The target is a putative pyridoxamine 5'-phosphate oxidase domain-containing protein from a Schekmanbacteria bacterium: MRKMSEEETRNFINEWTWCTITAVKDDRPYAIEVTYVTDGEYIYCGSRPGGTMHNCIKKNNNILIKICDADRDYPQWRAASIRGQAEFLTDRDEVYRIMRMVSKLRKRDERHFDKVAEFILTNPDGPSLFKLPIKDISGVASS

The starting design is a 64-residue minibinder: MKIMTYEEFKDELKKVAKENYGFTDEEVEEMVDILEFLFDEDDEYSDKDLAKALKQLIKVIKKN

Predicted structure:
């Protein structure tokens, strides 16, 4: 096992597509697995509006995002941690932009997830999609 | 007071949307896309959760 450089860690974050969100729930860890997108400055992801993860982050916005490309049959792997404070997205244009990045990632029509954006923006439980700055990061890899 | 798994919840939403609210097959597919993308927790769902989700899905999908 070796420590990845900051550059290697950023490259991994920019190339991977799904992560674990870990948040605080009553002084205990709570985690879910989600797709994310990134513009190189922020990670963007979230959970369903009104769900457990959404409520955890509303109470305490300190999160850990973990990514790992390990496979049970593959001896080479990388793991990265991104720590910080989640910031919920409230701007309509920004939510649509992020969901269109997801459409591109999934190789779908540009507007494929526009109704997901609208569901997020109009949900009475408030915004659940968030950004996390790619700032407090670390990575490790197989030797 | 009916408690459902995610799969039961999804199936019930599809049924009610189609039978009671006239969702086309395409609109049901859009609904499933929203559910599959956003409903990513190992939760249990009630009839109250179904009604709430359906109200929001109608608003978003059956928009005039």
């Amino acid at each position: 096992m070796r420590k990845m450089s900051e550059e290697e860690t950023r490259n991994f974050i920019n190339e991977w597509t799904w992560c674990t969100i870990t948040a605080v729930k009553d002084d205990r860890p709570y985690a879910i697995e989600v797709t994310y997108v990134t513009d190189g400055e922020y990670i963007y992801c979230g959970s369903r509006p009104g769900g457990t993860m959404h409520n955890c982050i509303k109470k305490n916005n300190n999160i850990l995002i973990k990514i790992c490309d390990a496979d049970r049959d593959y001896p080479q792997w990388r793991a990265a941690s991104i720590r910080g404070q989640a910031e919920f997205l409230t701007d309509r244009d920004e939510v649509y932009r992020i969901m269109r990045m997801v459409s591109k990632l999934r190789k779908r029509d540009e507007r494929h997830f526009d109704k997901v954006a609208e569901f997020i923006l109009t949900n009475p439980d408030g915004p659940s999609l968030f950004k996390l700055p790619i700032k407090d990061i670390s990575g490790v890899a197989s030797s | 007071m009916k408690i459902m798994t995610y799969e039961e919840f999804k199936d019930e939403l599809k049924k009610v949307a189609k039978e009671n609210y006239g969702f086309t097959d395409e609109e049901v597919e859009e609904m499933v896309d929203i559910l599959e993308f956003l409903f990513d927790e190992d939760d249990e769902y009630s009839d109250k959760d179904l009604a709430k989700a359906l109200k929001q899905l109608i608003k978003v999908i059956k928009k005039n």

The site combines a hydrophobic patch (target Met99, Val102, Val116, Phe119 and Ile120) with a loop carrying target Arg48. The binder's second helix covers the patch with Ile34, Phe37 and Leu38, the following loop meets Arg48, and the third helix lies against Phe119.

All structures and binding effects here are computed, not measured in a laboratory. Each mutant is made from and compared with the reference, the best design so far.

Is L38V/F39W/L57V/V60Q favourable for binding? No, it is predicted to be highly unfavourable. In the reference, Leu38 and Phe39 lie against target Arg48, while Leu38, Leu57 and Val60 gather around target Phe119. Shorter or more polar side chains may loosen that cluster, but the mutant cannot be placed reliably, and no single replacement can be blamed.

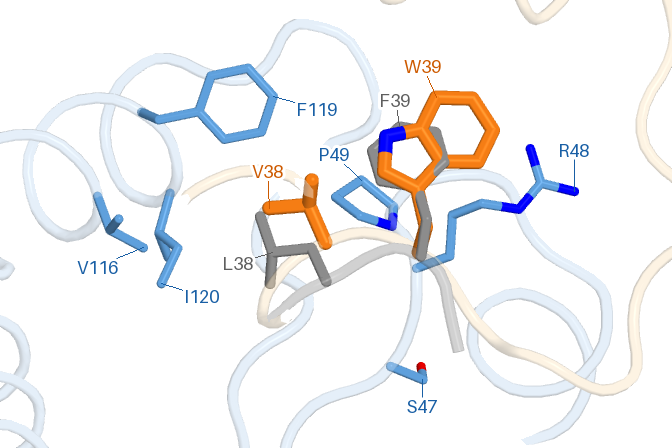
L38V and F39W, with old side chains in gray, new ones in orange and target residues, including Arg48 and Phe119, in blue. Here and below, any dashes link polar atoms that lie close in one sampled model; the text follows the consensus of the predictions, so the two can differ.

What would you expect Y45D to do to binding strength? Probably weaken it greatly. Binder Tyr45 rests against target Arg48, and with aspartate no dependable complex emerges. An acid might seem a natural partner for arginine, but the broad ring may matter more in this already acidic binder loop.

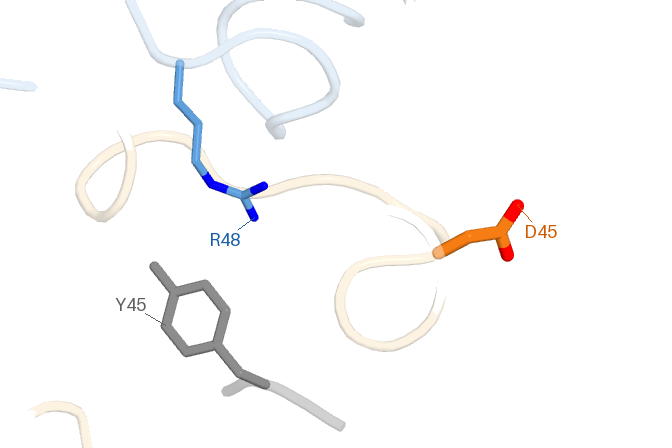
Y45D beside target Arg48, with the mutant laid onto the reference pose.

If you tried F37L/L38M/D40G/K52N, what would you anticipate? A decline in predicted binding. Leu37 gives up target Met99 and touches Phe113, Met38 loses the backbone hydrogen bond to target Arg48, and Asn52 drops the salt bridge to target Asp125. Position 40 has little contact either way. Binder Asp43 also loses its bridge to Arg48, so several losses may contribute.

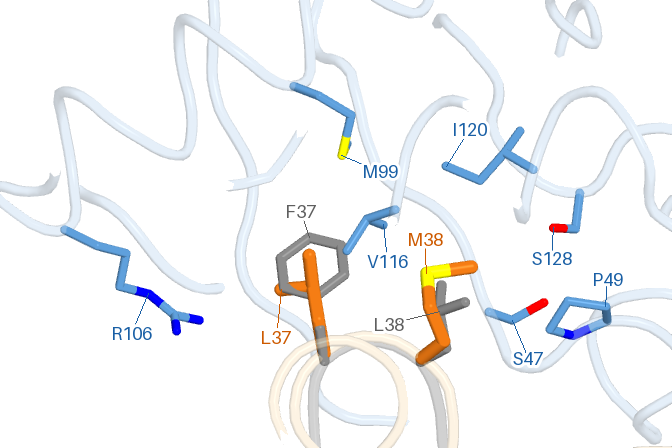
L38M and F37L near target Pro49, Met99, Val116 and Ile120.

Does I34L/E41I/Q56K/L57A favour binding? No, the prediction is much poorer, with no trustworthy pose. Isoleucine cannot make the side-chain hydrogen bonds of binder Glu41 to target Tyr30 and the backbone of Thr52 and Met53. The other replacements all alter residues touching target Phe119, so either region could be responsible.

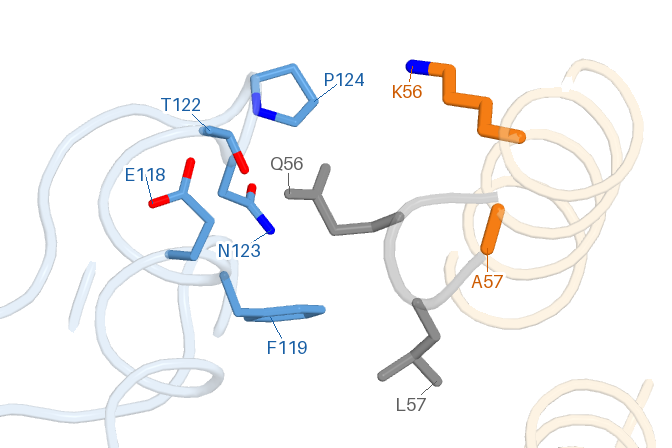
Q56K and L57A laid onto the reference pose, near target Phe119, Thr122 and Asn123.

What should I34V do to binding, if anything? It is expected to weaken it sharply. Binder Ile34 touches target Lys115, Val116 and Phe119, whereas valine, a carbon shorter, no longer reaches Lys115. So large a cost for so small a change suggests a close fit.

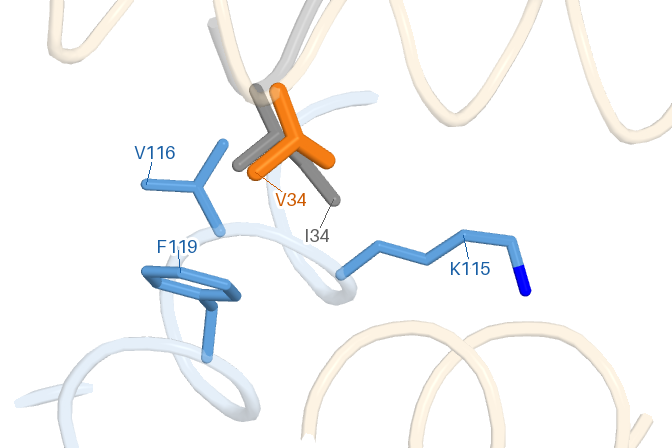
I34V against target Lys115, Val116 and Phe119.

What outcome would you anticipate from L57M? Essentially no change in modelled binding. Methionine lies against target Phe119 as leucine does, suggesting that either hydrophobic chain serves. Elsewhere, binder Asp33 gains contact with target Phe113 and binder Ile34 loses target Lys115. The starting design remains the reference.

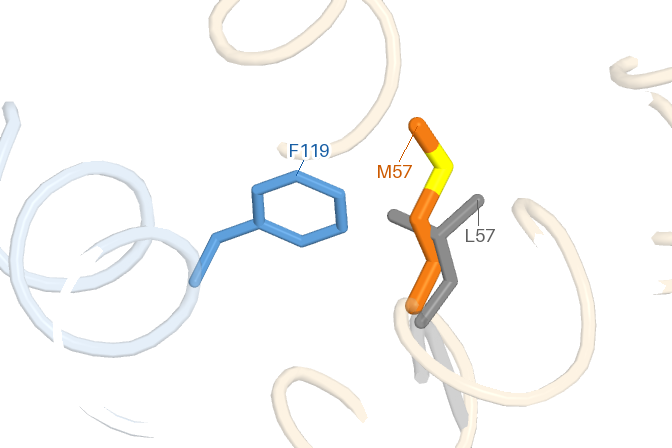
L57M beside target Phe119.

Is F37Y a favourable change? Yes, predicted binding improves, and this mutant becomes the reference. Tyr37 keeps the ring's contacts with target Met99, Val102 and Val116 and adds Arg106. Tyrosine plausibly suits a spot where hydrophobic surface meets a charged residue, although no hydrogen bond from its hydroxyl is seen.

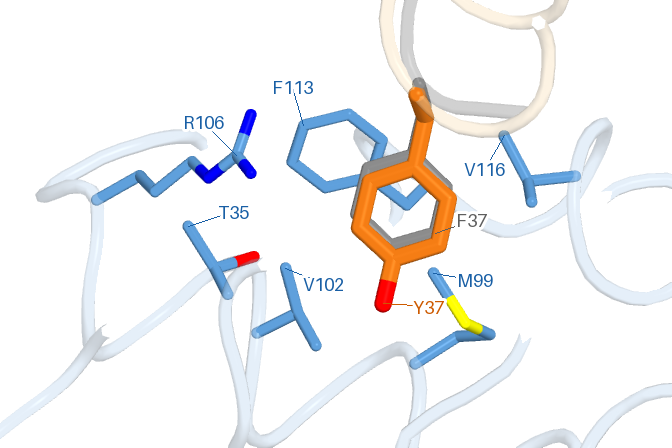
F37Y among target Met99, Val102, Arg106 and Val116.

How would you expect D33N/L38D/Q56F/K59H to affect binding? It probably weakens it severely, and no reliable complex is found. Asp38 puts a charge where leucine meets target Val116, Phe119 and Ile120, which is likely costly. The other replacements alter hydrogen-bond partners of target His112 and Thr122, so the blame may be shared.

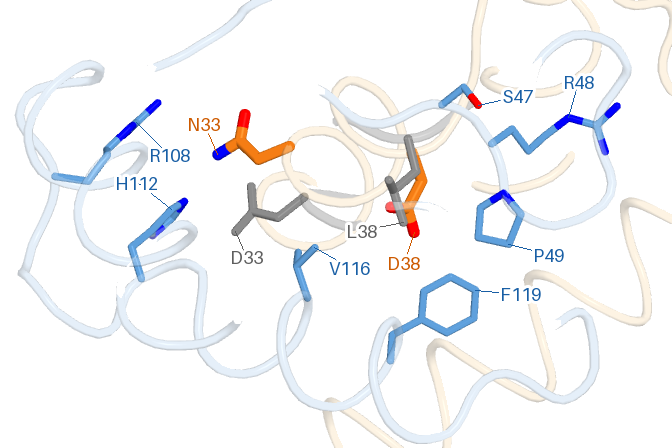
L38D and D33N near target Arg48, His112, Val116 and Phe119.

If you tried Q56H, what would follow? A decline in computed binding. Histidine keeps hydrogen bonding to target Thr122 and adds a bond to Asn123, but loses glutamine's bond to the Phe119 backbone. Binder Leu38 also shifts its packing from target Arg48 to Pro49. In this setting the gains apparently fall short of the losses.

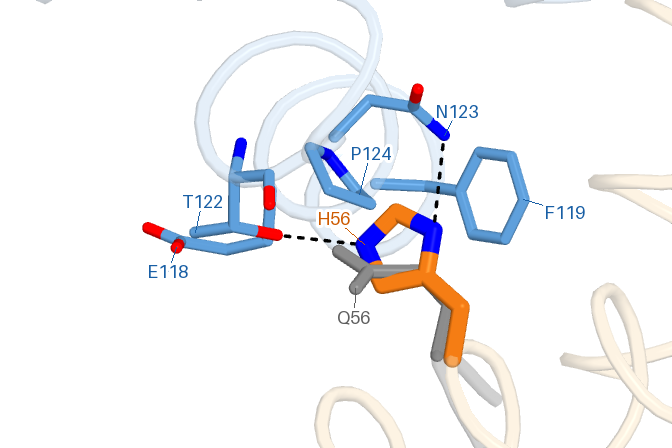
Q56H beside target Phe119, Thr122 and Asn123.

Would you call D43P favourable? No, it is predicted to be very harmful. The salt bridge from binder Asp43 to target Arg48 disappears, and proline makes no lasting contact in return. Proline also restricts the backbone, which may explain why binder Leu38 and Glu41 rearrange their contacts around Arg48.

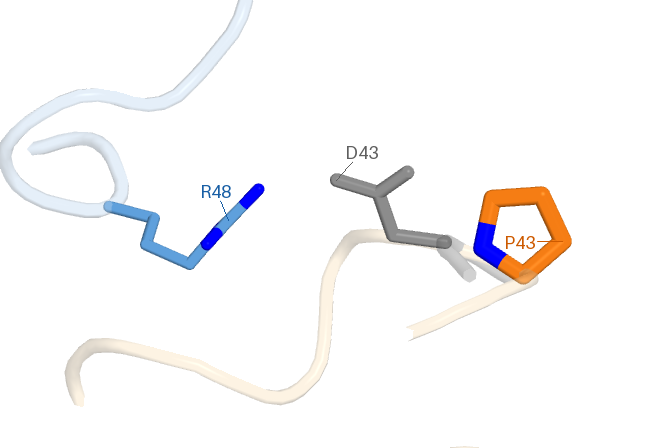
D43P beside target Arg48.

What might I34M do to binding strength? Probably reduce it greatly. Isoleucine sits against target Lys115, Val116 and Phe119, while the methionine mutant has no convincing placement. Since the shorter valine also fares badly, this position seems to need isoleucine's size and shape as well as its hydrophobicity.

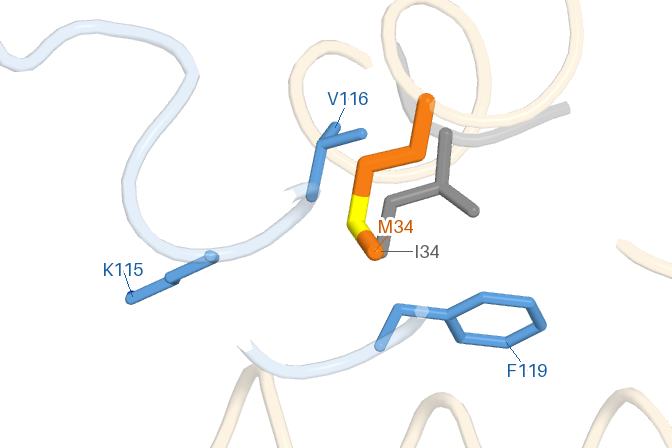
I34M with target Lys115, Val116 and Phe119.

What would you anticipate from D33T/F39Y/A53V/Q56H? An improvement in predicted binding, so these replacements join Tyr37 in the reference. Thr33 trades a hydrogen bond to target His112 for contact with Phe113. Tyr39 keeps target Arg48 and Phe119, adds Pro49 and hydrogen bonds to Asn123. His56 gains packing against target Thr122 and Pro124, while Val53, like alanine, only grazes target Phe119.

Binder Glu41 now bonds to the backbone of target Arg48, as binder Leu38 lets go of it. Q56H alone is unfavourable, so its companions either outweigh it or change its effect, but none can be credited individually.

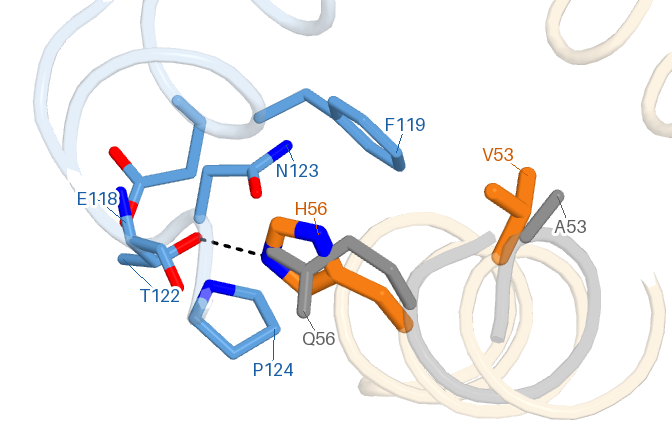
Q56H and A53V near target Phe119, Thr122, Asn123 and Pro124.

Is T33Y favourable for binding? No, modelled binding is far poorer. Tyrosine keeps target Phe113 and adds packing and a hydrogen bond with His112, but binder Tyr39 loses target Pro49 and Asn123. The bulky ring may shift the binder, though with other contacts regained, the size of the decline is not well explained.

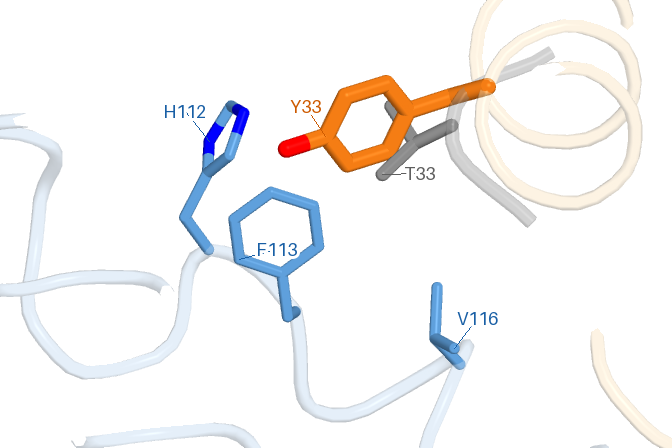
T33Y beside target His112, Phe113 and Val116.

What would you expect D40P/D43S/H56N/K63G to do to binding? Probably weaken it. Ser43 and Gly63 give up salt bridges to target Arg48 and Glu118, respectively, and Asn56 loses histidine's hold on target Thr122 and Asn123. Pro40 newly leans against target Arg48, apparently too little to make up for the lost polar contacts.

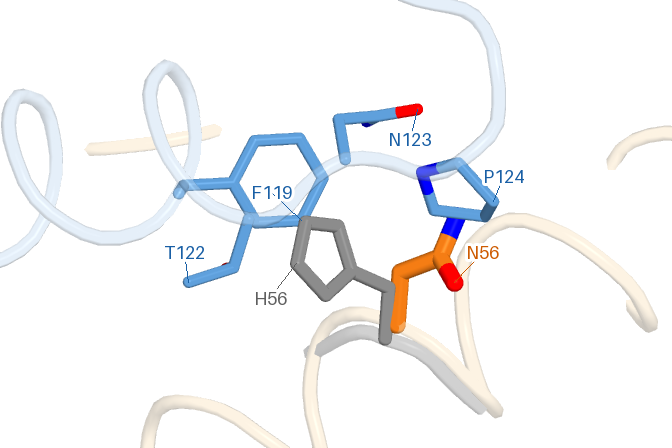
H56N near target Phe119, Thr122, Asn123 and Pro124.

If you tried L38F/D43M/D49S/V60A, what would you anticipate? A steep decline in predicted binding, with no settled pose. Binder Asp43 and Asp49 both form salt bridges with target Arg48, and both charges are removed. Phe38 may also crowd target Val116 and Ile120, while Ala60 offers less surface to target Glu118 and Phe119.

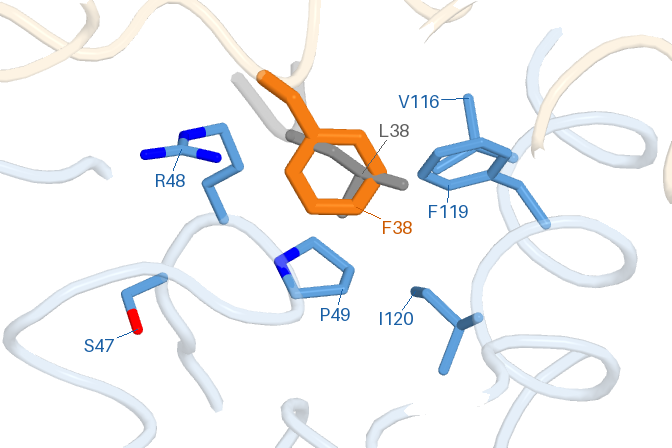
L38F among target Arg48, Val116, Phe119 and Ile120.

Does Y37F/Y39F/V53A/H56Q help binding? No, it is predicted to be unfavourable. This restores the starting sequence except for Thr33. Phe39 loses target Pro49 and the hydrogen bond to Asn123, and Gln56 loses target Pro124 while regaining the bond to the Phe119 backbone. Phe37 still reaches target Arg106, so that contact does not require tyrosine and may not fully explain its earlier benefit.

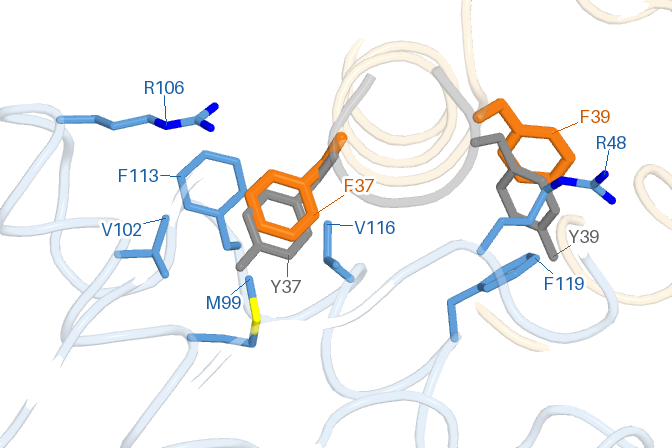
Y37F and Y39F near target Arg48, Met99, Arg106 and Phe119.

How should D42R/K52R/V53S/H56L affect binding? It is expected to weaken it greatly, and the binder cannot be positioned with confidence. Leu56 lacks histidine's hydrogen-bonding groups for target Thr122, and Arg52 alters the salt-bridge partner of target Asp125. Binder positions 42 and 53 have only marginal contact in the reference, but indirect effects remain possible.

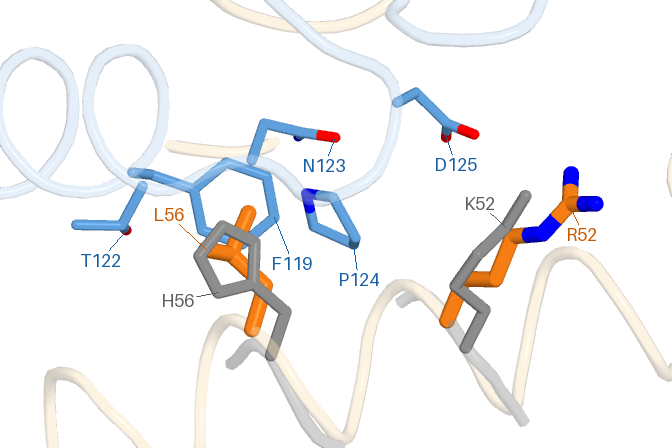
H56L and K52R laid onto the reference pose, near target Thr122, Pro124 and Asp125.

What outcome would you anticipate from V16T/N20K/E41A/D43A? A decline in computed binding. The alanines remove binder Glu41's hydrogen bond to the backbone of target Arg48 and binder Asp43's salt bridge to its side chain. Binder Asp40 forms a substitute bridge, perhaps softening the loss. Positions 16 and 20, in the binder's first helix, make no sustained target contact before or after.

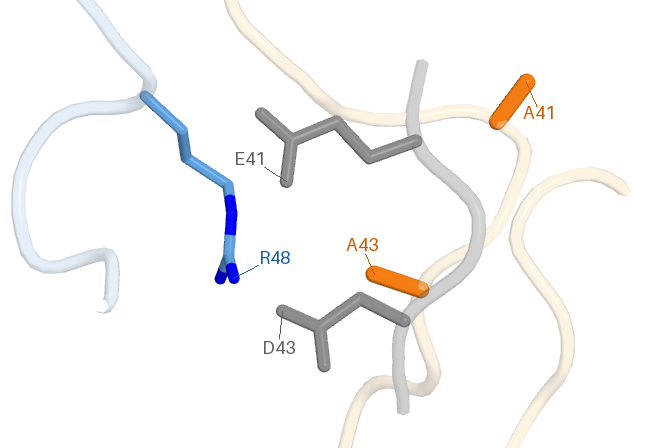
E41A and D43A beside target Arg48, with the reference binder laid onto the mutant's pose.

The best design overall carries D33T/F37Y/F39Y/A53V/Q56H, has a confidently modelled interface and is predicted to bind far better than the start: MKIMTYEEFKDELKKVAKENYGFTDEEVEEMVTILEYLYDEDDEYSDKDLAKVLKHLIKVIKKN

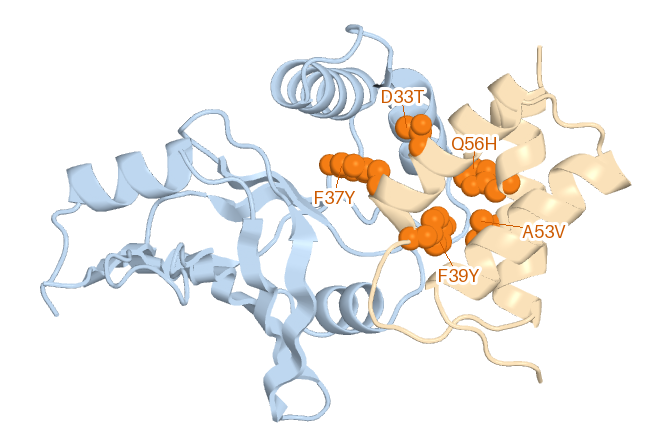
The final complex, with the target in pale blue, the binder in pale orange and side chains that differ from the start as orange spheres.

The predictions favour a closely fitted hydrophobic face over target Val116, Phe119 and Ile120, built from binder Ile34, Leu38, Leu57 and Val60. Position 34 tolerates neither valine nor methionine, whereas 57 accepts methionine. The evidence for keeping Leu38 and Val60 comes only from combined replacements.

Around that face, they favour tyrosine at binder position 37 and, as a group, Thr33, Tyr39, Val53 and His56, with Tyr39 hydrogen bonding to target Asn123 and His56 to target Thr122. Target Arg48 appears best served by acids at binder positions 41, 43 and 49 together with the ring of Tyr45. The changes to avoid, on these predictions, are a bulky ring at 33, proline at 43, aspartate at 45, and combinations that disturb Leu38 or strip away the surrounding salt bridges and hydrogen bonds.